# Mutating a minibinder against a DNA adenine methyltransferase

The target was a DNA N-6-adenine-methyltransferase from Bacilli.

Target sequence: MVNQALLSSNRDDWETPWDLFNELDARYHFTLDVCAIWWNAKLDEYFDEHQDGLSQAWSGRCWMNPPYGREIGKWVKKAHDEALVLHNCELVVCLLPARTDTKWFHRYVWDKHTKRPRPGVDVEFLEGRVKFLDLDGNPTNSAPFPSMIVVFQEDLKADVREVTSNDD

Starting binder sequence: SEELEREYKNEFLPIFIEEEKERVREWKRERGISEDEDDDDYGSGSSKYYDQYDDEYDEFRDEFYREMREKKREFEREYRQQ

Co-folded model of the target and the binder:
């Protein structure tokens, strides 16, 4: 039996379910979707494939659900750089496959020496499997991979300031 | 400000991107690493992974990013003086 998730997509696009996005949006108040599909962008402000978010300066509070192919590491690097190196944006919240065996995970997300997320990074591993949306916007079968939410935010590095859990 | 962000996007960001590409390529060449992406991979194998260059890459990254962050601060200071 072939992997049904791969057959149903034929693309690396794994569109975020609205309930997950809305929960995160209530917490982070996103202003920019950096990797959208124009007909199903999650926000009024977005970069789609024609604008190419990798080549743009990001701003505000960014949502990122990138393609899950060979280029995913470039997107993770970009999010890291915009929020933590260049400080072009306040934060980036990423929905990513929980591929803890990849180089991008250990370069940008996880610090193997401290055994914690890297400075400025927060990670939430999602329980269960996400039911991503199909081209018509309907939930499909559960993904063949676990997912995680990765947040890049400078305030997580040097400030003991708490993330406000009640107002998010 | 909007003008600072526009100037940054049009003038500083392209230079940063090209400089980083050049520095990474040079860093790889000095170590005999293929100029292809050192990726990674998506291999679903669960093999234990030792990468002798991860610590060296972290040091290289920290130094480069520190330099570029300082250059960005200088870029911003020049705007405040105008």
């Amino acid at each position: 039996m072939v992997n049904q998730a791969l057959l149903s997509s034929n693309r690396d696009d794994w569109e975020t379910p609205w309930d997950l996005f809305n929960e995160l949006d209530a917490r982070y108040h996103f202003t920019l979707d950096v990797c959208a599909i124009w007909w199903n962008a999650k926000l009024d402000e977005y970069f789609d494939e024609h604008q190419d978010g990798l080549s743009q300066a990001w701003s505000g509070r960014c949502w990122m659900n990138p393609p899950y192919g060979r280029e995913i590491g470039k997107w993770v690097k970009k999010a890291h750089d915009e929020a933590l190196v260049l400080h072009n944006c306040e934060l980036v919240v990423c929905l990513l496959p929980a591929r803890t065996d990849t180089k991008w995970f250990h370069r940008y997300v996880w610090d193997k020496h401290t055994k914690r997320p890297r400075p400025g990074v927060d990670v939430e591993f999602l329980e269960g499997r996400v039911k991503f949306l199909d081209l018509d916007g309907n939930p499909t079968n559960s993904a063949p991979f676990p997912s995680m939410i990765v947040v890049f935010q400078e305030d997580l590095k040097a400030d003991v300031r708490e993330v406000t859990s009640n107002d998010d | 400000s909007e003008e600072l962000e526009r100037e940054y996007k049009n003038e500083f960001l392209p230079i940063f991107i090209e400089e980083e590409k050049e520095r990474v390529r040079e860093w790889k060449r000095e170590r005999g690493i293929s100029e292809d992406e050192d990726d990674d991979d998506y291999g679903s194998g669960s093999s234990k992974y030792y990468d002798q260059y991860d610590d060296e890459y972290d040091e290289f990254r920290d130094e480069f990013y520190r330099e570029m962050r300082e250059k960005k601060r200088e870029f911003e200071r020049e705007y405040r003086q105008q």

All structures were predicted, and every effect on binding was computed from their interfaces rather than measured.

## 1. Y49Q/R61E

The binder mutations Y49Q/R61E were predicted to be damaging relative to the starting design. Both lay in helix 2, where Y49 had no consistent partner and R61 hydrogen-bonded to the backbone of target R107, close to the positive charge of target R118. Glutamate might have suited that charge, but the mutant could not be placed reliably on the target, leaving no contacts to explain the result. The starting design was kept.

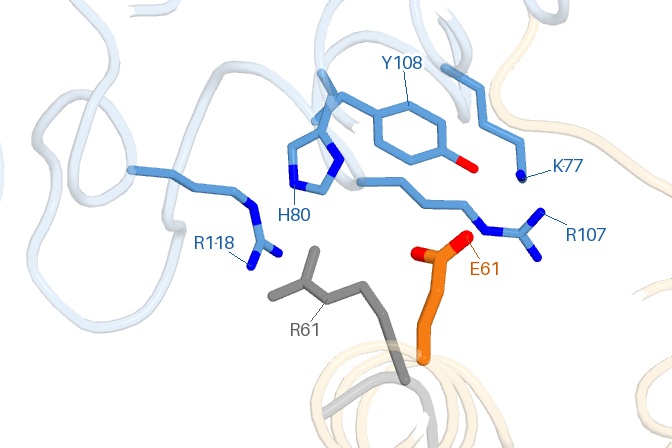
Binder R61E, with the mutant laid onto the earlier pose, showing the old side chain in gray, the new in orange, and target K77, H80, R107, Y108 and R118 in blue. Throughout, dashed lines are the polar contacts of just the one model drawn; only those that persist from model to model count as bonds in the text.

## 2. D54N

D54N, also in helix 2, was predicted to be tolerated, with no real gain. The aspartate had formed a salt bridge with target K112, whereas the neutral asparagine found no regular partner and the binder adopted a different pose. The salt bridge therefore seemed dispensable. The starting design remained the best so far.

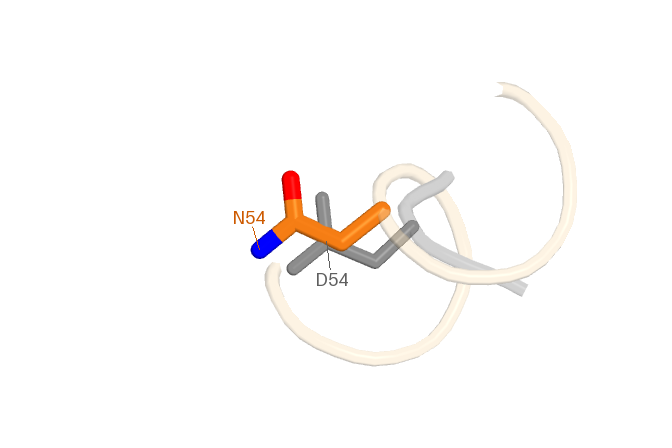
Binder D54N, with the old binder laid onto the new pose and no target residue near enough to draw.

## 3. Y8N/D54Q

Y8N/D54Q was predicted to be strongly advantageous and became the best design so far. In helix 1, Y8 had packed against and hydrogen-bonded to target N88, and the smaller N8 gave up both contacts. Q54 rested against target K112 in place of the salt bridge.

The pose shifted. Binder K9 traded its hydrogen bond with target Q56 for one to the backbone of N88, against which it also packed. Binder N10 gained a hydrogen bond to the backbone of target A57, while binder Y57 left target R107. Removing the bulky Y8 may have let helix 1 settle more favorably, though neither mutation was tested alone.

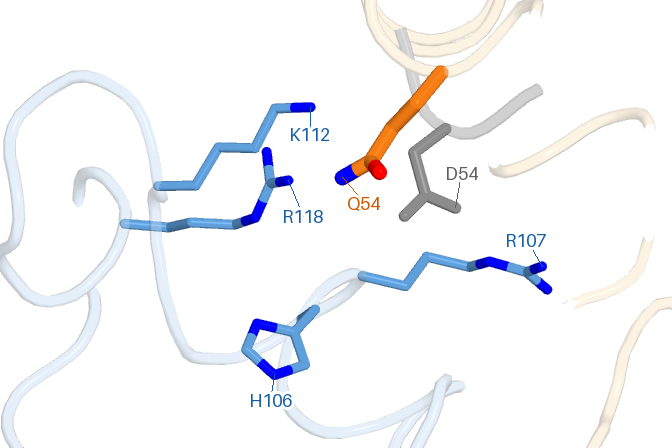
Binder D54Q beside target H106, R107, K112 and R118.

## 4. D41V/R69M

For D41V/R69M, the predicted effect was damaging, and the pair was dropped. Binder loop residue D41 had shared a backbone-to-backbone hydrogen bond with target K103, but valine only grazed target R107 and Y108. In helix 2, M69 kept the packing against target V85, added H87 and removed a like-charge encounter with K157, yet could not replace arginine's hydrogen bond to the target L84 backbone. Lost polar contacts may have outweighed the gains, which included binder Y42 packing against target K77.

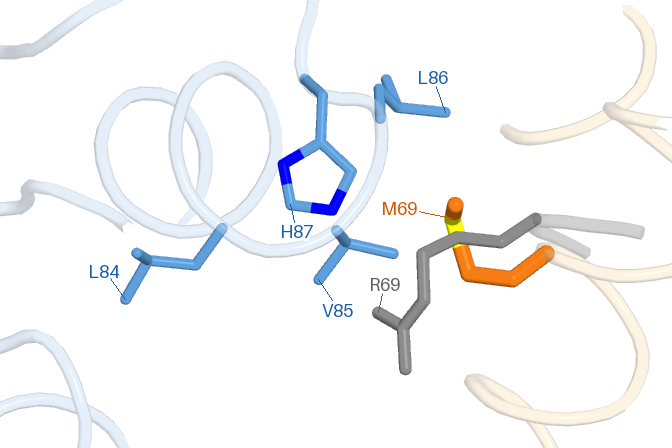
Binder R69M beside target L84, V85, L86 and H87.

## 5. S46D/Y65K

The S46D/Y65K mutations were predicted to be damaging and were not kept. Binder loop position 46 only brushed target K103 with either side chain. In helix 2, Y65 had lain across target H80 and V85, whereas lysine retained only V85. Binder R69 also left V85 and gained a salt bridge with target E154. The likelier cause was loss of the aromatic ring, which can cover a broader surface than a slender lysine.

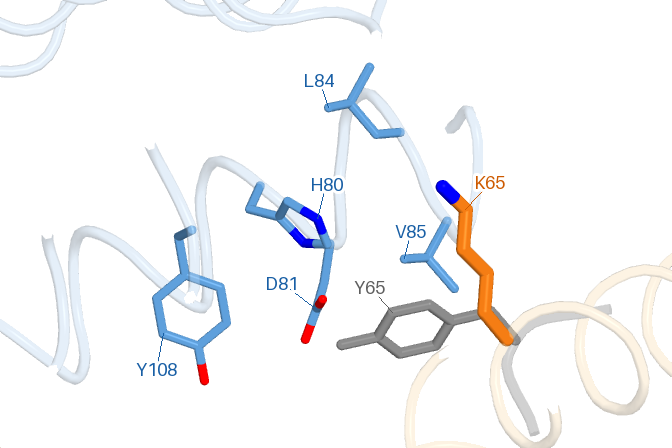
Binder Y65K with target H80, D81, L84, V85 and Y108.

## 6. N10Q

The single mutation N10Q was predicted to be advantageous and was carried forward. From helix 1, asparagine had hydrogen-bonded to the backbone of target A57. Glutamine bonded to the backbones of both S55 and A57 and lay against Q56 between them. One extra methylene apparently gave the amide the reach to engage this stretch more fully. The gain came even though binder K9 stopped packing against target A57 and binder D41 lost its backbone bond to target K103.

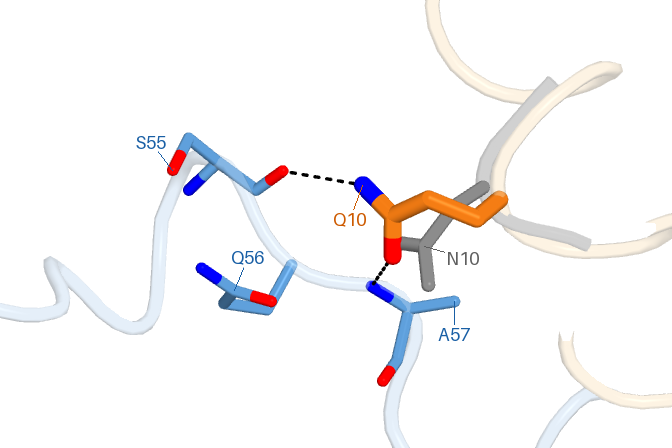
Binder N10Q alongside target S55, Q56 and A57.

## 7. G43S/D58E

G43S/D58E was predicted to be neutral, leaving the best design so far unchanged. Binder loop position 43 exchanged a glancing contact with target D101 for one with K103. In helix 2, E58 preserved the salt bridge that aspartate had made with target R118, suggesting that either acid could span the gap.

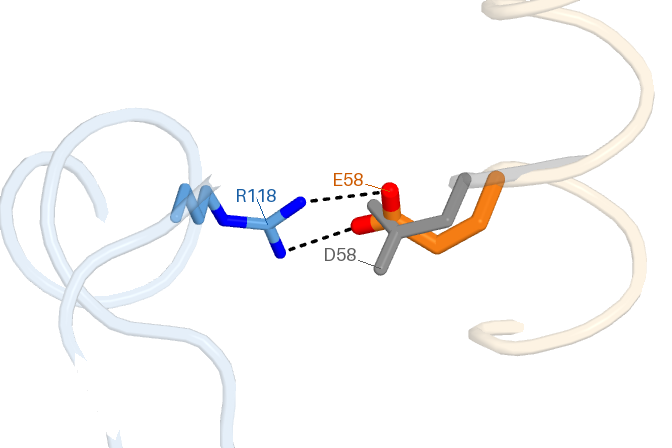
Binder D58E and target R118.

## 8. D39W/G43W

Two tryptophans in the binder loop, D39W/G43W, were predicted to be tolerated without benefit and were not retained. D39 had only skimmed target K103, and G43 target D101. W39 packed against target R107 and made a backbone hydrogen bond to it, while W43 leaned on target R70. Indole rings often pair well with arginine, and the contacts did not explain why these brought no improvement.

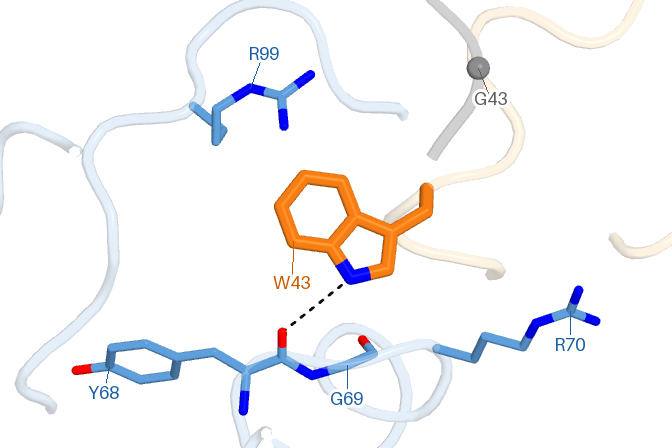
Binder G43W near target Y68, G69, R70 and R99, with the old binder laid onto the new pose.

## 9. E37Q/Y49Q/D55S

The combination E37Q/Y49Q/D55S was predicted to be tolerated but did not displace the best design so far. Binder loop position 37 had no regular partner before or after, and Q49 lost only a marginal contact with target K103. In helix 2, S55 gave up a salt bridge with target K112 and a hydrogen bond to H113. Neighbors may have compensated, since binder D51 took over the bridge and binder Y57 settled against target R107. Tolerance of Y49Q here also cast suspicion on R61E in the first mutant.

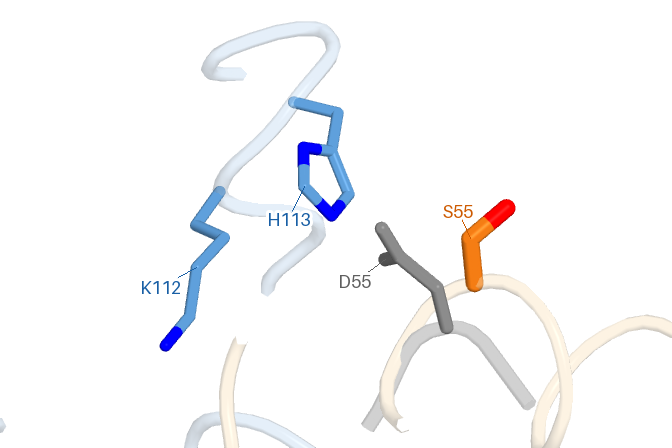
Binder D55S with target K112 and H113.

## 10. K9L/Y42L

Together, K9L/Y42L were predicted to be damaging, so neither was kept. L9 in helix 1 still packed against target N88 but could not hydrogen-bond to its backbone as lysine had. In the loop, L42 lost tyrosine's faint contact with target R70, while binder D39 gained a salt bridge with target R107. Leucine may have been a poor match for the polar N88, but these modest changes did not identify the responsible mutation.

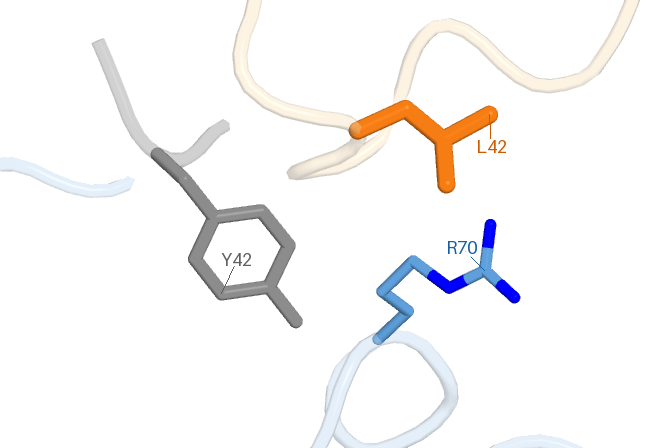
Binder Y42L near target R70, with the old binder laid onto the new pose.

## 11. P14Q/D40F/D58E

P14Q/D40F/D58E was predicted to be advantageous, and all three mutations entered the best design so far. Binder position 14 made no lasting target contact either way, although replacing proline could have regularized helix 1. E58 maintained the salt bridge with target R118. Where D40 had grazed target K103, F40 hydrogen-bonded to target R107 through its own backbone.

Further along the binder loop, D41 now packed against and hydrogen-bonded to target Y108, and Y42 packed against target K74. Binder D55 lost its bond to target H113, and binder R61 lost both its bond to target R107 and its like-charge approach to R118. Since D58E had been part of a neutral pair, a better-seated loop or a more regular helix seemed the likelier explanation.

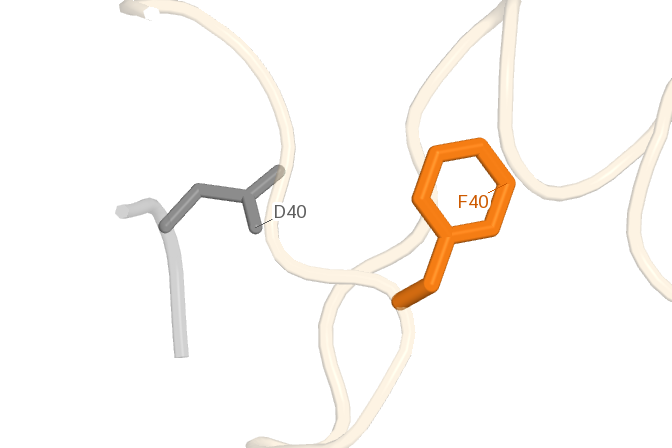
Binder D40F, with the old binder laid onto the new pose and no target residue close enough to show.

## 12. Q10R/G43A

The prediction for Q10R/G43A was damaging, and the mutant was set aside. Binder R10 merely brushed target A57, losing glutamine's bonds to the S55 and A57 backbones. In the loop, G43 had by now acquired a backbone-to-backbone hydrogen bond with target K103, which alanine did not keep. Binder F40 and D41 also let go of target R107 and Y108, respectively, and new contacts from binder D38 and D39 apparently did not compensate. Either mutation could have contributed.

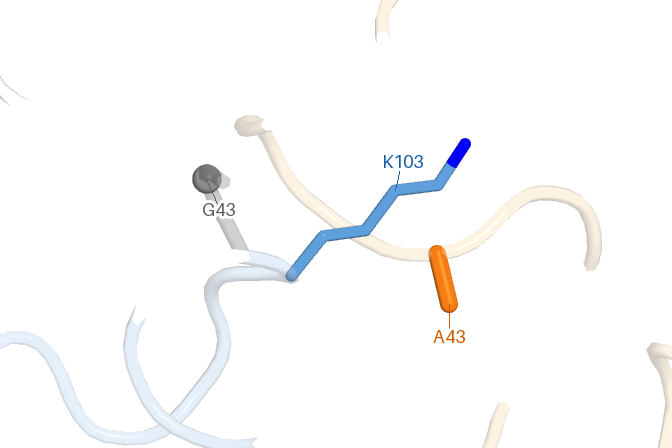
Binder G43A near target K103, with the old binder laid onto the new pose.

## 13. Q10R/G43S

Q10R/G43S was predicted to be damaging as well and was discarded. Binder R10 again lacked the bonds to target S55 and A57, and S43 lost glycine's bond to target K103. More of the loop contacts survived, although binder D41 no longer packed against target Y108. The shared Q10R was the natural suspect, but G43S had been tolerated only before the K103 bond formed, so it could not be cleared.

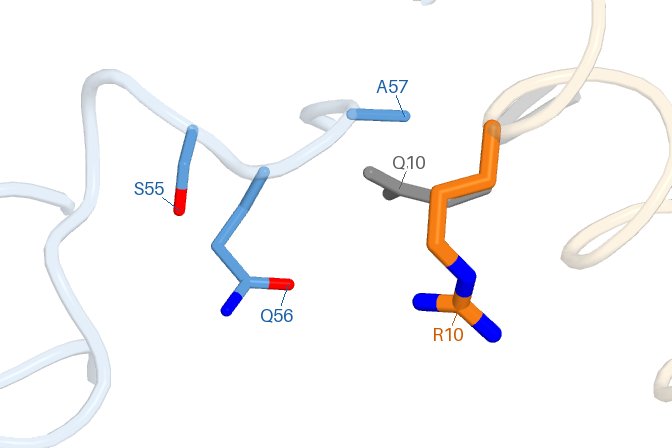
Binder Q10R alongside target S55, Q56 and A57.

## 14. F16N/Y50R

F16N/Y50R was predicted to be severely damaging, and the best design so far stood. F16 in helix 1 had packed against target D81, V85 and L86, and Y50 in helix 2 against target K103. The mutant yielded no trustworthy binding pose. Plausibly, a small polar asparagine could not cover the hydrophobic V85 and L86, while arginine brought a positive charge toward K103.

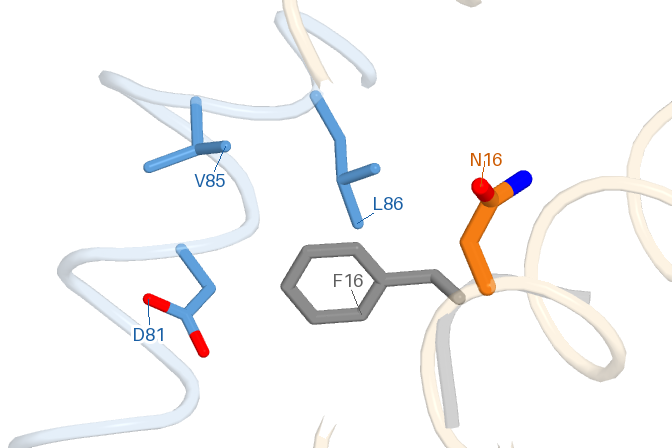
Binder F16N with target D81, V85 and L86, the mutant laid onto the earlier pose.

## 15. E20I/Y42K

With E20I/Y42K, the predicted effect was strongly damaging, and neither mutation was adopted. E20 in helix 1 had formed a salt bridge with target K77, despite lying near the acidic D81. Binder loop residue Y42 had rested on target G73, K74 and K77. No dependable complex emerged for the mutant. Removing an acid from this lysine-rich surface while replacing a ring with another lysine probably spoiled both charge pairing and packing.

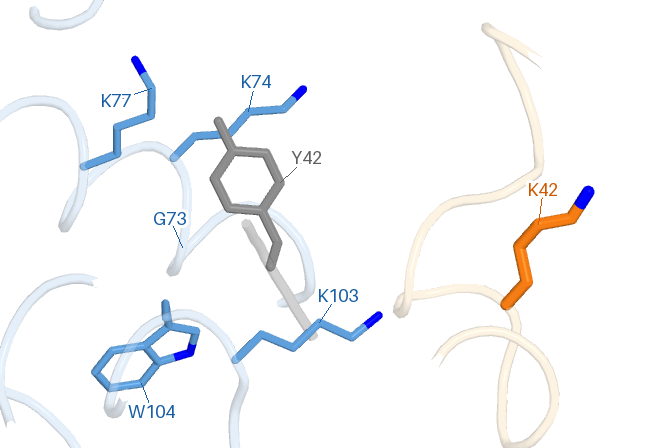
Binder Y42K with target G73, K74, K77, K103 and W104, the mutant laid onto the earlier pose.

## 16. N8M/K9N

The helix 1 pair N8M/K9N was predicted to be advantageous and gave a new best design so far. M8, like the asparagine before it, had no consistent target partner. N9 kept the packing against target N88 but lost lysine's hydrogen bond to its backbone, so the contacts did not explain the gain. Methionine's greater helix propensity was one possible contribution.

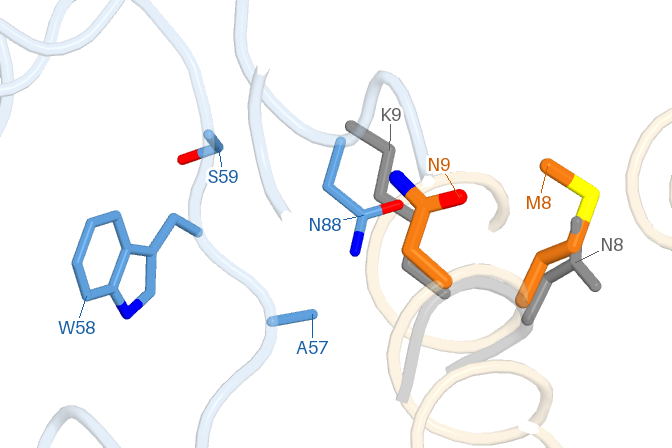
Binder N8M/K9N near target A57, W58, S59 and N88.

## 17. F16Y

F16Y was predicted to be tolerated, with no clear change, and was not carried forward. Tyrosine preserved the packing of helix 1 against target D81, V85 and L86 and added a hydrogen bond to D81. The ring seemed to be what mattered, with the new bond perhaps only repaying the cost of taking the hydroxyl out of water.

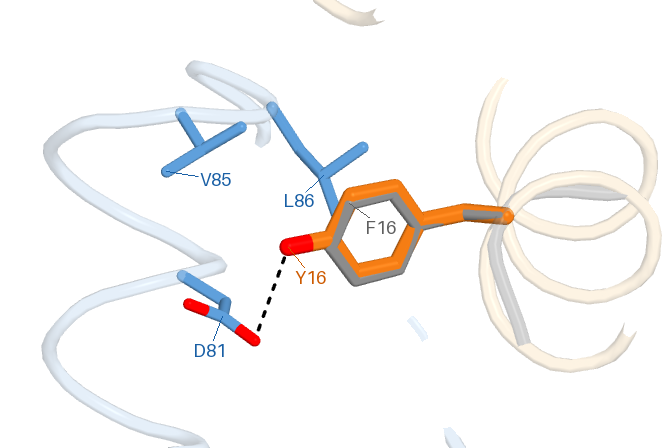
Binder F16Y with target D81, V85 and L86.

## The final design and what the target favors

The best design overall was mutant 16, which differed from the start by Y8M/K9N/N10Q/P14Q/D40F/D54Q/D58E. Together these mutations were predicted to be strongly advantageous, and the interface was modelled with confidence.

Final binder sequence: SEELEREMNQEFLQIFIEEEKERVREWKRERGISEDEDDFDYGSGSSKYYDQYQDEYEEFRDEFYREMREKKREFEREYRQQ

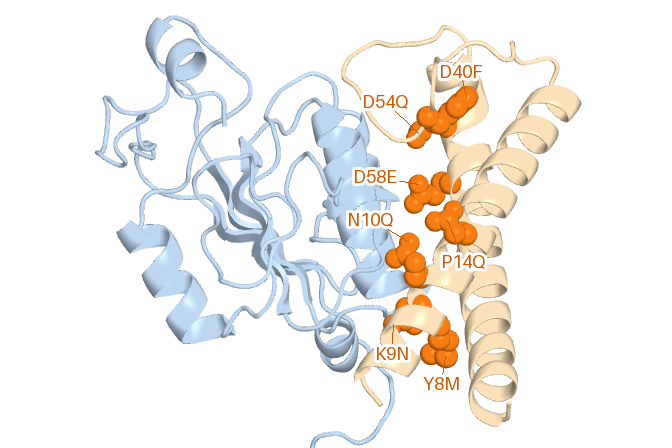
The whole final complex, with the target in pale blue, the binder in pale orange and side chains that differ from the start as orange spheres.

The predictions favored a binder that surrounded target V85 and L86 with aromatic rings, using F12 and F16 from helix 1 and Y65 from helix 2. Tyrosine served about as well at position 16. Binder R69 and K72 packed against the same patch, with K72 also hydrogen-bonding to target L86 and N88. The clearest single preference was glutamine at binder position 10, long enough to reach the backbones of target S55 and A57.

On the target's basic surfaces, the favored design paired binder acids E20 and E58 with K77 and R118, and laid binder tyrosines Y42, Y50 and Y57 against K74 and K77, K103, and R107, respectively. Its loop made backbone hydrogen bonds to target K103 and R107, while binder D41 engaged target Y108. Acids at binder positions 54 and 55 appeared optional, and tryptophans at 39 and 43 offered no predicted gain.

The predictions argued against replacing the rings at binder positions 16, 42, 50 and 65 with small polar or basic residues, removing the acid at 20, placing arginine at 10, or reversing the charge at 61. Each of those warnings came from double mutants, so the cost of any one mutation remained an inference.